Sequence changes in a minibinder against a DUF4313 protein

A surface that mixes aromatic rings, small side chains, charges and exposed backbone poses an awkward chemical problem: a binder has to cover its greasy parts without stranding its polar groups away from water. The strands and loops of this site, on a DUF4313 domain-containing protein from Alteromonadales, presented such a mixture. The effect of each change, like every structure described here, was inferred by computation rather than measured.

Target sequence: MNVLFNGEKVALKISRGYRHMPKQPFIEAFCLDGEPYASVTVCIPNVSLGEDETVLDTNNIPDSLHSLVESGCVEYSGRTVRSGFCEYPVVRVLAPIK

Starting binder, a helical miniprotein of 90 residues: SELFREFLEKLKKAKSIEDIVEAKEIAKEIYNILASGEEISDEDYEILMEAKDAAQKVKREIVESEKDEEKRRKKPRIYQFLYFIFELIQ

Here is the predicted structure of the unmutated complex.
Amino acid sequence: MNVLFNGEKVALKISRGYRHMPKQPFIEAFCLDGEPYASVTVCIPNVSLGEDETVLDTNNIPDSLHSLVESGCVEYSGRTVRSGFCEYPVVRVLAPIK
Amino acid sequence: SELFREFLEKLKKAKSIEDIVEAKEIAKEIYNILASGEEISDEDYEILMEAKDAAQKVKREIVESEKDEEKRRKKPRIYQFLYFIFELIQ
Repeated sequence: MNVLFNGEKVALKISRGYRHMPKQPFIEAFCLDGEPYASVTVCIPNVSLGEDETVLDTNNIPDSLHSLVESGCVEYSGRTVRSGFCEYPVVRVLAPIK
Repeated sequence: SELFREFLEKLKKAKSIEDIVEAKEIAKEIYNILASGEEISDEDYEILMEAKDAAQKVKREIVESEKDEEKRRKKPRIYQFLYFIFELIQ
């Protein structure tokens, strides 16, 4: 699945999941030539997440919420979680999770 | 392992954007190891956690202080990639 981050087309890999949060979807982004671009999600300790929910690292990729919602990849849950100085949106993954 | 120690040492010694580019090349090899699902030793895990601290220092001291507008536009993506490795071990 391809989306635009900061004007660049990237390919997404959606998998389950983090080592310490094995049910939390982990979204990775790659340049179209296969080079790793960024981690789209962030693992924040002790965050309560519902089924198929994950946390977008909008501090790292500011337009990721907008782009992923527009592409139909995720839906916004309506809530954020705070870590440090940042708040991160909680989303539910709609695309297939491997 | 020797690769992970080289990564750490390059981050600790980094003084310029060019040094960060060299560290990114090592990070690509580390990414491939982690992405293959290969387990890493407790020693290598500790090296990567120390590298995370070093990368945060690099961000503050080199990336955020860069005054060249063209370099500044490109350099957040270098840090985004380095940070990617640390999410893989979470």

Each trial was made on the best design so far, called the baseline, and compared with it. The first baseline was the starting binder, which could not be placed on the target with confidence.

Trial 1 made K24Y in the binder's second helix and Q90Y at its C-terminus. Once they were in, the predicted interaction stayed about as in the baseline. Both offered aromatic surface in place of a flexible polar side chain, but the placement remained uncertain, and neither was kept.

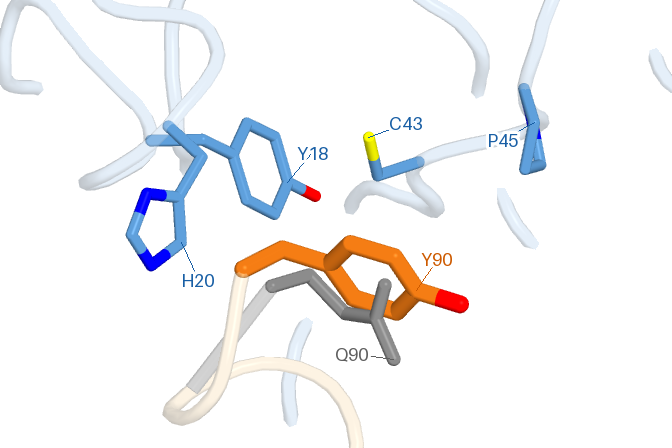
Q90Y with target Tyr18, His20, Cys43 and Pro45; in close-ups the old side chain is gray, the new one orange and the target's residues blue. Only one of the repeated predictions is pictured each time, with dashes for its possible hydrogen bonds; the text goes by what most predictions agree on, which may be fewer bonds.

Per the model, trial 2, with K28R in the second helix and Q80K in the fourth, probably left recognition of the target about the same. Exchanging one positive group and adding another produced no reliable binding mode, so the baseline stood.

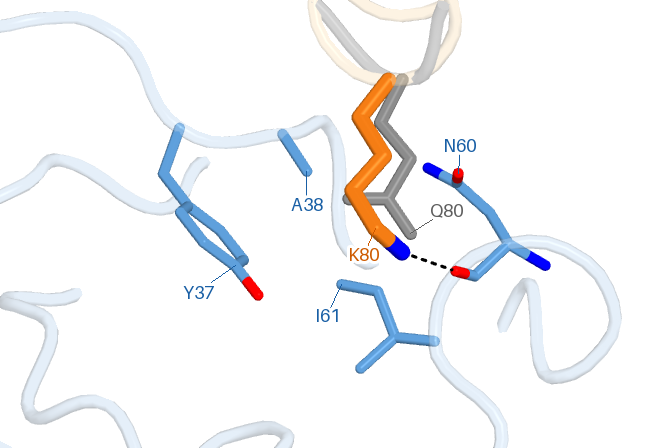
Q80K with target Tyr37, Ala38, Asn60 and Ile61.

Note on trial 3, F84K and Q90V: predicted binding went down. Trading a ring on the fourth helix for a charge may have removed useful nonpolar surface, though there were no dependable contacts to confirm this or to separate the changes.

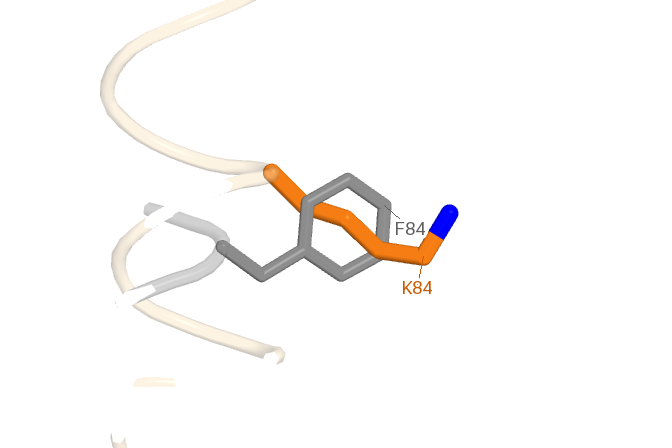
F84K, with the old binder laid onto the new pose and no target residue close enough to draw.

The Q80R, F81N, F84S and E87I variant of trial 4 was predicted to bind less strongly. It stripped two rings and a carboxylate from the fourth helix and added a positive charge. Its position on the target was unresolved, and the starting design remained the baseline.

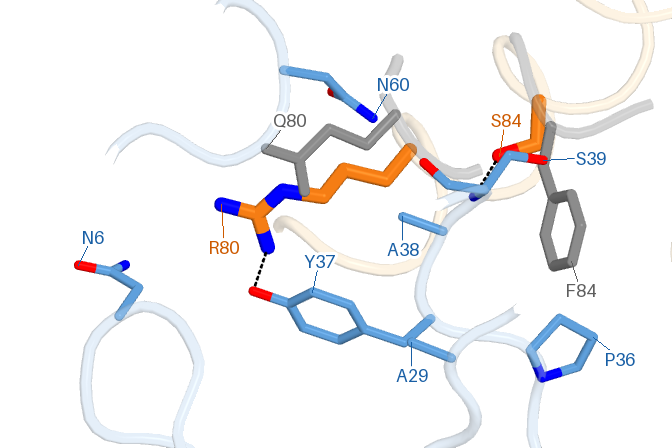
Q80R and F84S with target residues including Pro36, Tyr37, Ala38 and Ser39.

Once K75M and I89A were made in trial 5, the predicted interaction was greatly strengthened, and this became the baseline. The binder now had a defined position, with its fourth helix lying across target Tyr37, Ala38 and Ser39. Both changes lay in that helix, yet Met75 made no consistent contact and Ala89 only grazed target Arg19. Their contacts did not explain the gain, which may have been indirect.

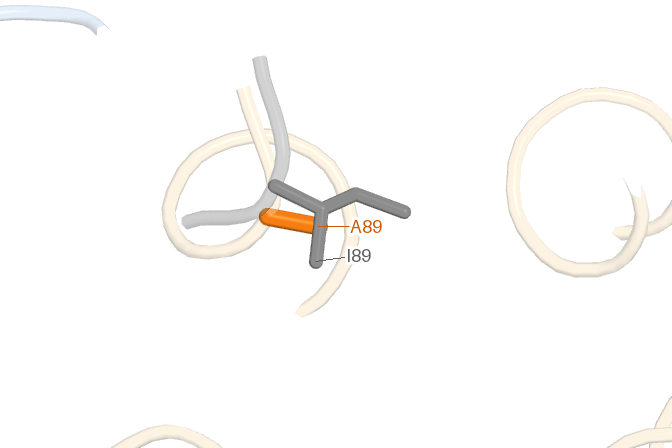
I89A, with no target residue close enough to draw.

Per the model, R77N, E87M, L88A and Q90I in trial 6 probably impaired recognition severely. In the baseline, binder Arg77 had hydrogen-bonded to the backbone of target Tyr37, and binder Glu87 to target Tyr18 and the Cys43 backbone. Binder Leu88 had rested on target Phe26, and binder Gln90 had paired backbones with target Arg19 and His20. The variant lost its defined position, and with so much altered, no single change could be blamed.

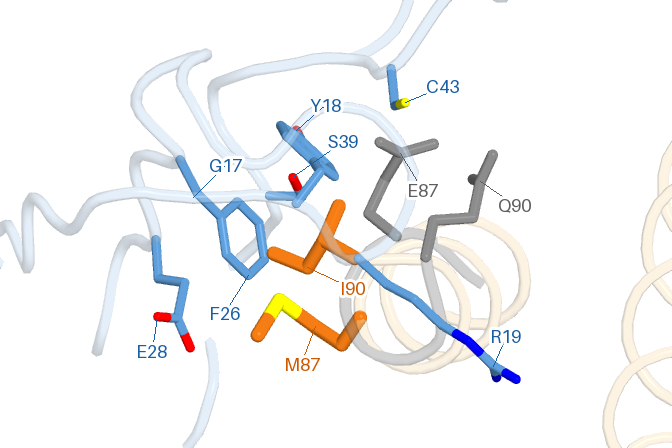
E87M and Q90I, laid onto the earlier design's pose, with target residues including Tyr18, Arg19, Phe26 and Cys43.

Note on trial 7, Q80L and F84Y: predicted binding went up sharply, and both were carried forward. Binder Leu80 kept the glutamine's contacts with target Tyr37 and Ala38 and also reached Asn60. The ring at binder position 84 stayed against target Glu28, Pro36 and Ala38, exchanged Phe30 for Ser39, and now hydrogen-bonded to Glu28. Elsewhere, binder Arg77 gained a salt bridge with target Glu8, and binder Tyr83 met target Asn60. Leucine plausibly buried more nonpolar surface while the new hydroxyl gave a carboxylate a partner, but their shares could not be separated.

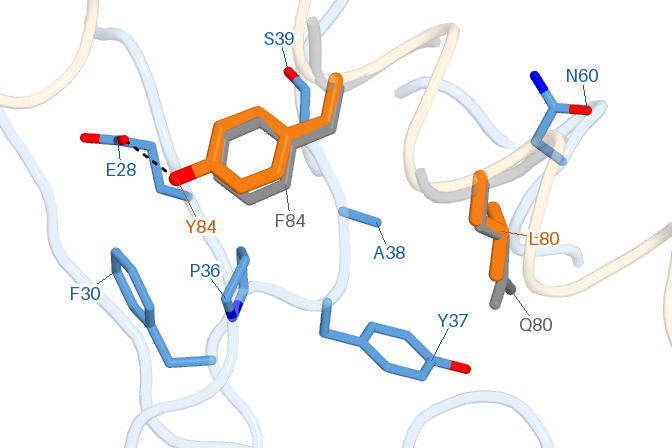
F84Y and Q80L with target Glu28, Phe30, Pro36, Tyr37, Ala38, Ser39 and Asn60.

The Y31L, L80W, Y84L and E87M variant of trial 8 was expected to bind far less strongly. It removed the binder's Tyr31 and Tyr84 rings from target Pro36, along with the groups that had bonded to target Glu28, Tyr18 and Cys43. Tryptophan may also have been too bulky for position 80, although the variant had no reliable placement in which to check this.

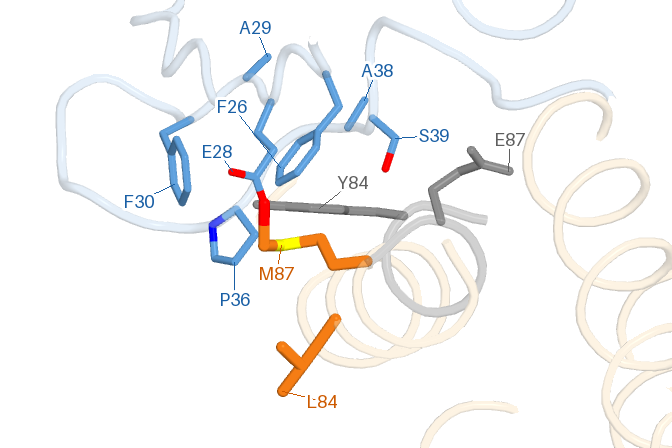
E87M and Y84L with target residues including Phe26, Glu28, Pro36 and Ser39.

Once Y45F and F81L were made in trial 9, the modelled interaction was roughly preserved. Binder Phe45, in the third helix, still leaned on target His20 but lacked the tyrosine's hydrogen bond, while binder Gln90 gained a backbone hydrogen bond to that histidine. Binder Leu81 only brushed target Pro36 and Tyr37, where phenylalanine had sat against Pro36. Neither the lost hydroxyl nor the lost ring appeared essential, but the baseline stood.

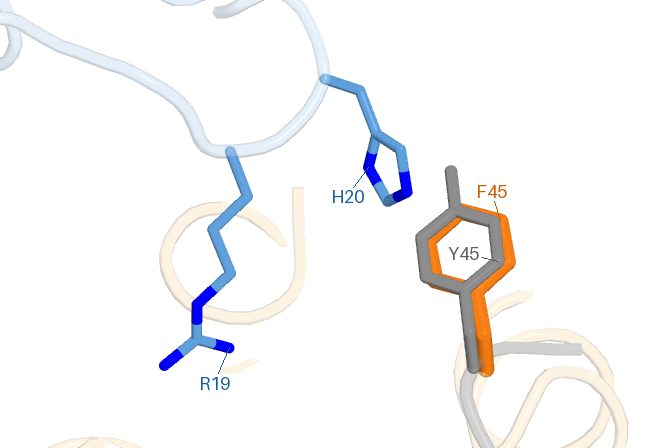
Y45F with target Arg19 and His20.

Per the model, F81Q and L88F in trial 10 probably weakened recognition greatly. Binder Gln81 replaced ring contact on target Pro36 with a hydrogen bond to its backbone and contact with Tyr37. Binder Phe88 stayed on target Phe26 and made a backbone hydrogen bond to Arg19. Binder Lys59 and Gln90 also gained hydrogen bonds, but binder Tyr31 left target Pro36. The extra polar contacts may not have repaid the loss of nonpolar cover on the proline.

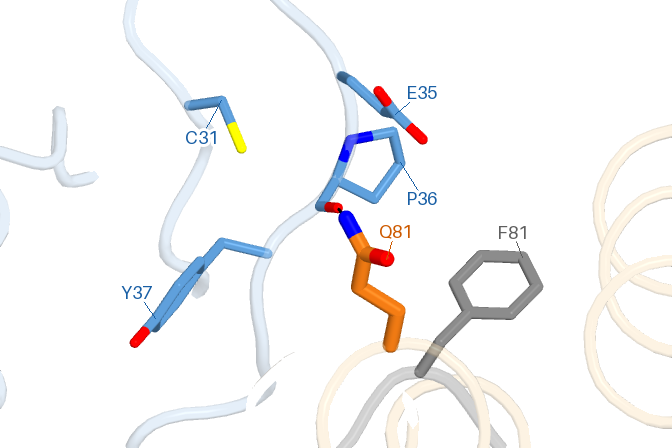
F81Q with target Cys31, Glu35, Pro36 and Tyr37.

Note on trial 11, V21L and Y84R: predicted binding fell steeply. Binder Val21, in the second helix, had made no lasting target contact, so suspicion fell on position 84 without proof. Arginine could in principle have paired with target Glu28, but the binder no longer settled into a clear position. A flexible cation was perhaps a poor substitute for a ring over target Pro36 and Ala38.

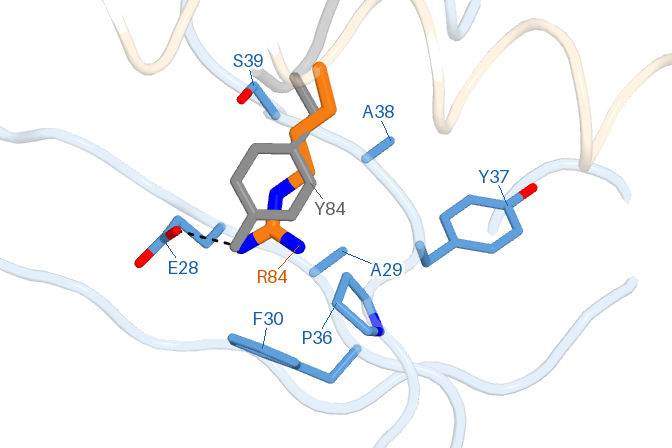
Y84R with target residues including Glu28, Pro36, Ala38 and Ser39.

The Y45F, L80Q, E87L and Q90N variant of trial 12 was predicted to bind far less strongly. Its placement was uncertain. Leucine could not have supplied binder Glu87's side-chain bonds to target Tyr18 and Cys43, and binder position 80 became polar again where it had faced target Tyr37. These losses, or the shorter terminal side chain, seemed likelier causes than Y45F, which trial 9 had tolerated.

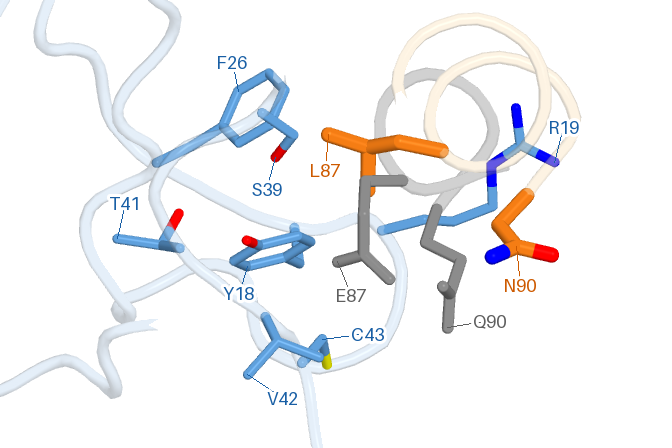
E87L and Q90N with target residues including Tyr18, Arg19, Val42 and Cys43.

Once L80M and Q90E were made in trial 13, the predicted interaction was undermined. Binder Met80 retained target Tyr37 and Ala38 but lost Asn60. Binder Tyr83 also left that asparagine, and binder Glu87 no longer pressed against target Tyr18. Binder Glu90 kept the glutamine's contacts and added a hydrogen bond to target His20, apparently too little to offset the looser fit.

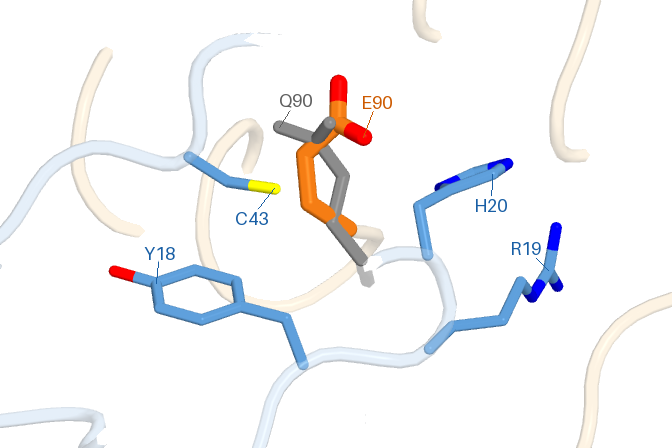
Q90E with target Tyr18, Arg19, His20 and Cys43.

Per the model, L80T and Q90R in trial 14 probably impaired recognition by a wide margin. Binder Thr80, smaller and more polar than leucine, touched target Tyr37 and Ala38 but missed Asn60. Binder Arg90 preserved the backbone pairing and added hydrogen bonds to target His20 and Cys43. As in trial 13, a poorer fit at position 80 may have outweighed new bonds at the terminus, though the added charge could also have hurt.

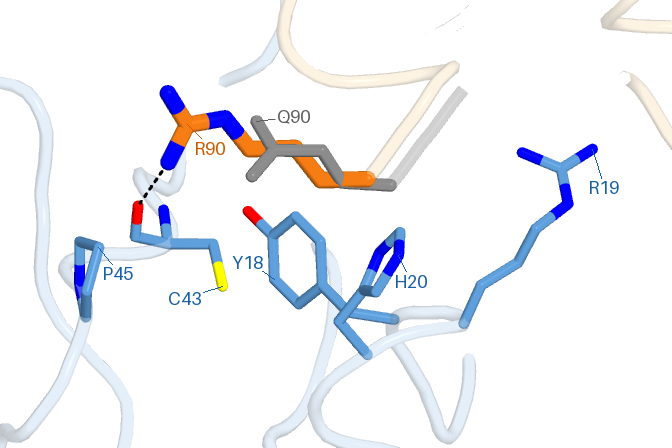
Q90R with target Tyr18, Arg19, His20, Cys43 and Pro45.

Note on trial 15, F81L and E87M: computed binding dropped a long way. Binder Leu81 still contacted target Pro36. Binder Met87 lay against target Ser39 and Val42, as glutamate had, but lost Tyr18 and the bond to the Cys43 backbone. Since F81L had been tolerated alongside Y45F, the missing carboxylate was the likelier cause, in keeping with the decline of every variant that replaced Glu87.

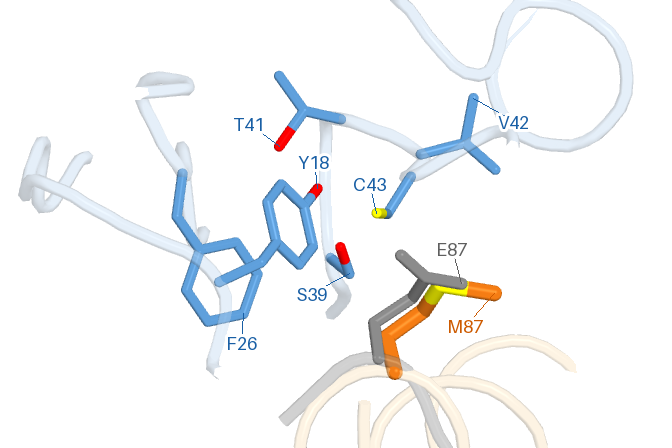
E87M with target Tyr18, Phe26, Ser39, Thr41, Val42 and Cys43.

The L80I and Y84R variant of trial 16 was expected to bind much less strongly. As in trial 11, no clear placement survived replacing the binder tyrosine that had bonded to target Glu28. Isoleucine branches closer to the backbone than leucine and may also have fitted less well against target Tyr37 and Ala38. The trial 7 design remained the baseline.

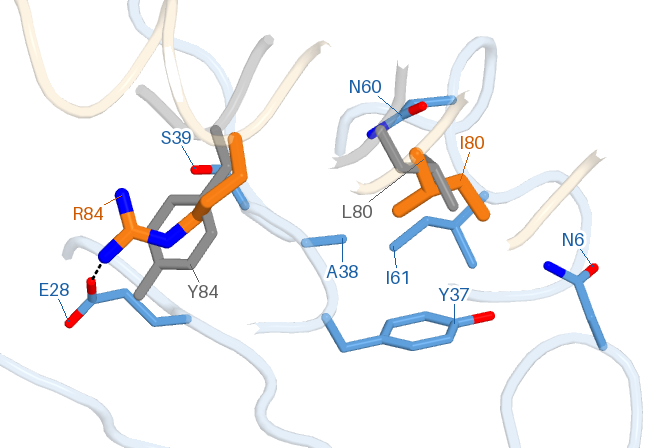
Y84R and L80I with target residues including Glu28, Tyr37, Ala38 and Asn60.

Once A35K, K57R, P76L and Y83N were made in trial 17, the predicted interaction was strengthened, and all four were kept. Where alanine had made no steady contact, binder Lys35 reached from the second helix to form a salt bridge with target Glu28, despite the like charge of target Lys13 nearby. Binder Asn83 exchanged the tyrosine's contact with target Asn60 for a hydrogen bond to Asp57. Binder Lys59 now bonded to target Asn60, and binder Gln90 added a backbone bond to target His20. Binder Arg57 and Leu76 had no consistent target contacts, although removing a proline may have steadied the fourth helix. No change was tested alone.

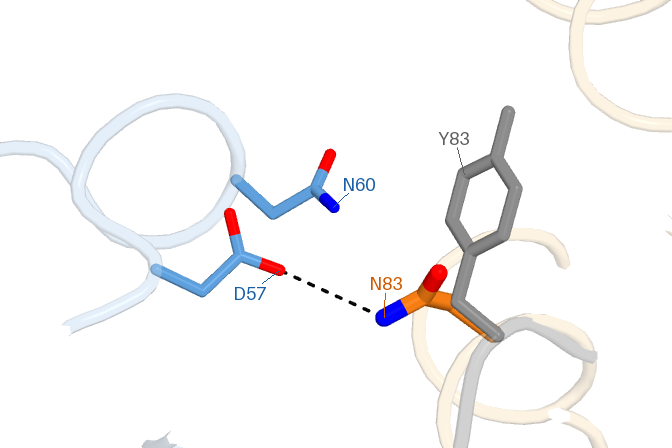
Y83N with target Asp57 and Asn60.

The trial 17 design was the best overall and was predicted to bind far better than the start. It carried A35K, K57R, K75M, P76L, Q80L, Y83N, F84Y and I89A.

Final sequence: SELFREFLEKLKKAKSIEDIVEAKEIAKEIYNILKSGEEISDEDYEILMEAKDAAQRVKREIVESEKDEEKRRKMLRIYLFLNYIFELAQ

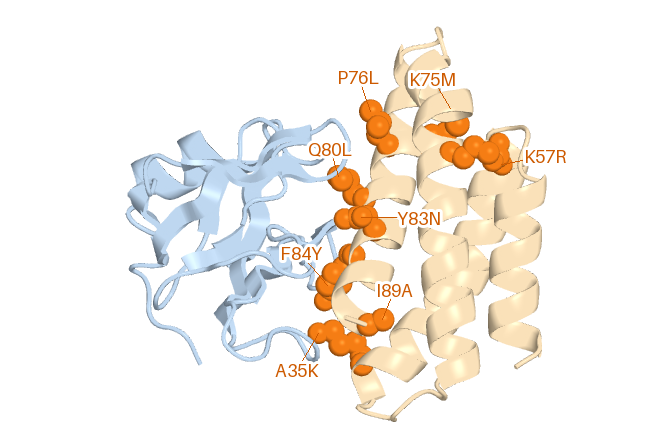
The whole final complex, with the target pale blue, the binder pale orange and side chains that differ from the start as orange spheres.

The predictions favored an interface carried by the binder's fourth helix, though the changes came in groups and each preference is an inference. At its center were leucine at 80 against target Tyr37, Ala38 and Asn60, tyrosine at 84 covering target Pro36 and bonding to Glu28, and glutamate at 87 bonding to target Tyr18 and the Cys43 backbone. Binder Tyr31 and Phe81 added nonpolar cover for target Pro36, as binder Leu88 did for target Phe26. Around the rim, the favored design offered positive side chains at 35 and 77 to target Glu28 and Glu8, a small amide at 83 to target Asp57, a ring at 45 to target His20, and the backbone of residue 90 to target Arg19 and His20. The predictions disfavored variants that gave up the binder's carboxylate at 87, ring at 84 or leucine at 80, and those that gained hydrogen bonds at the expense of close packing.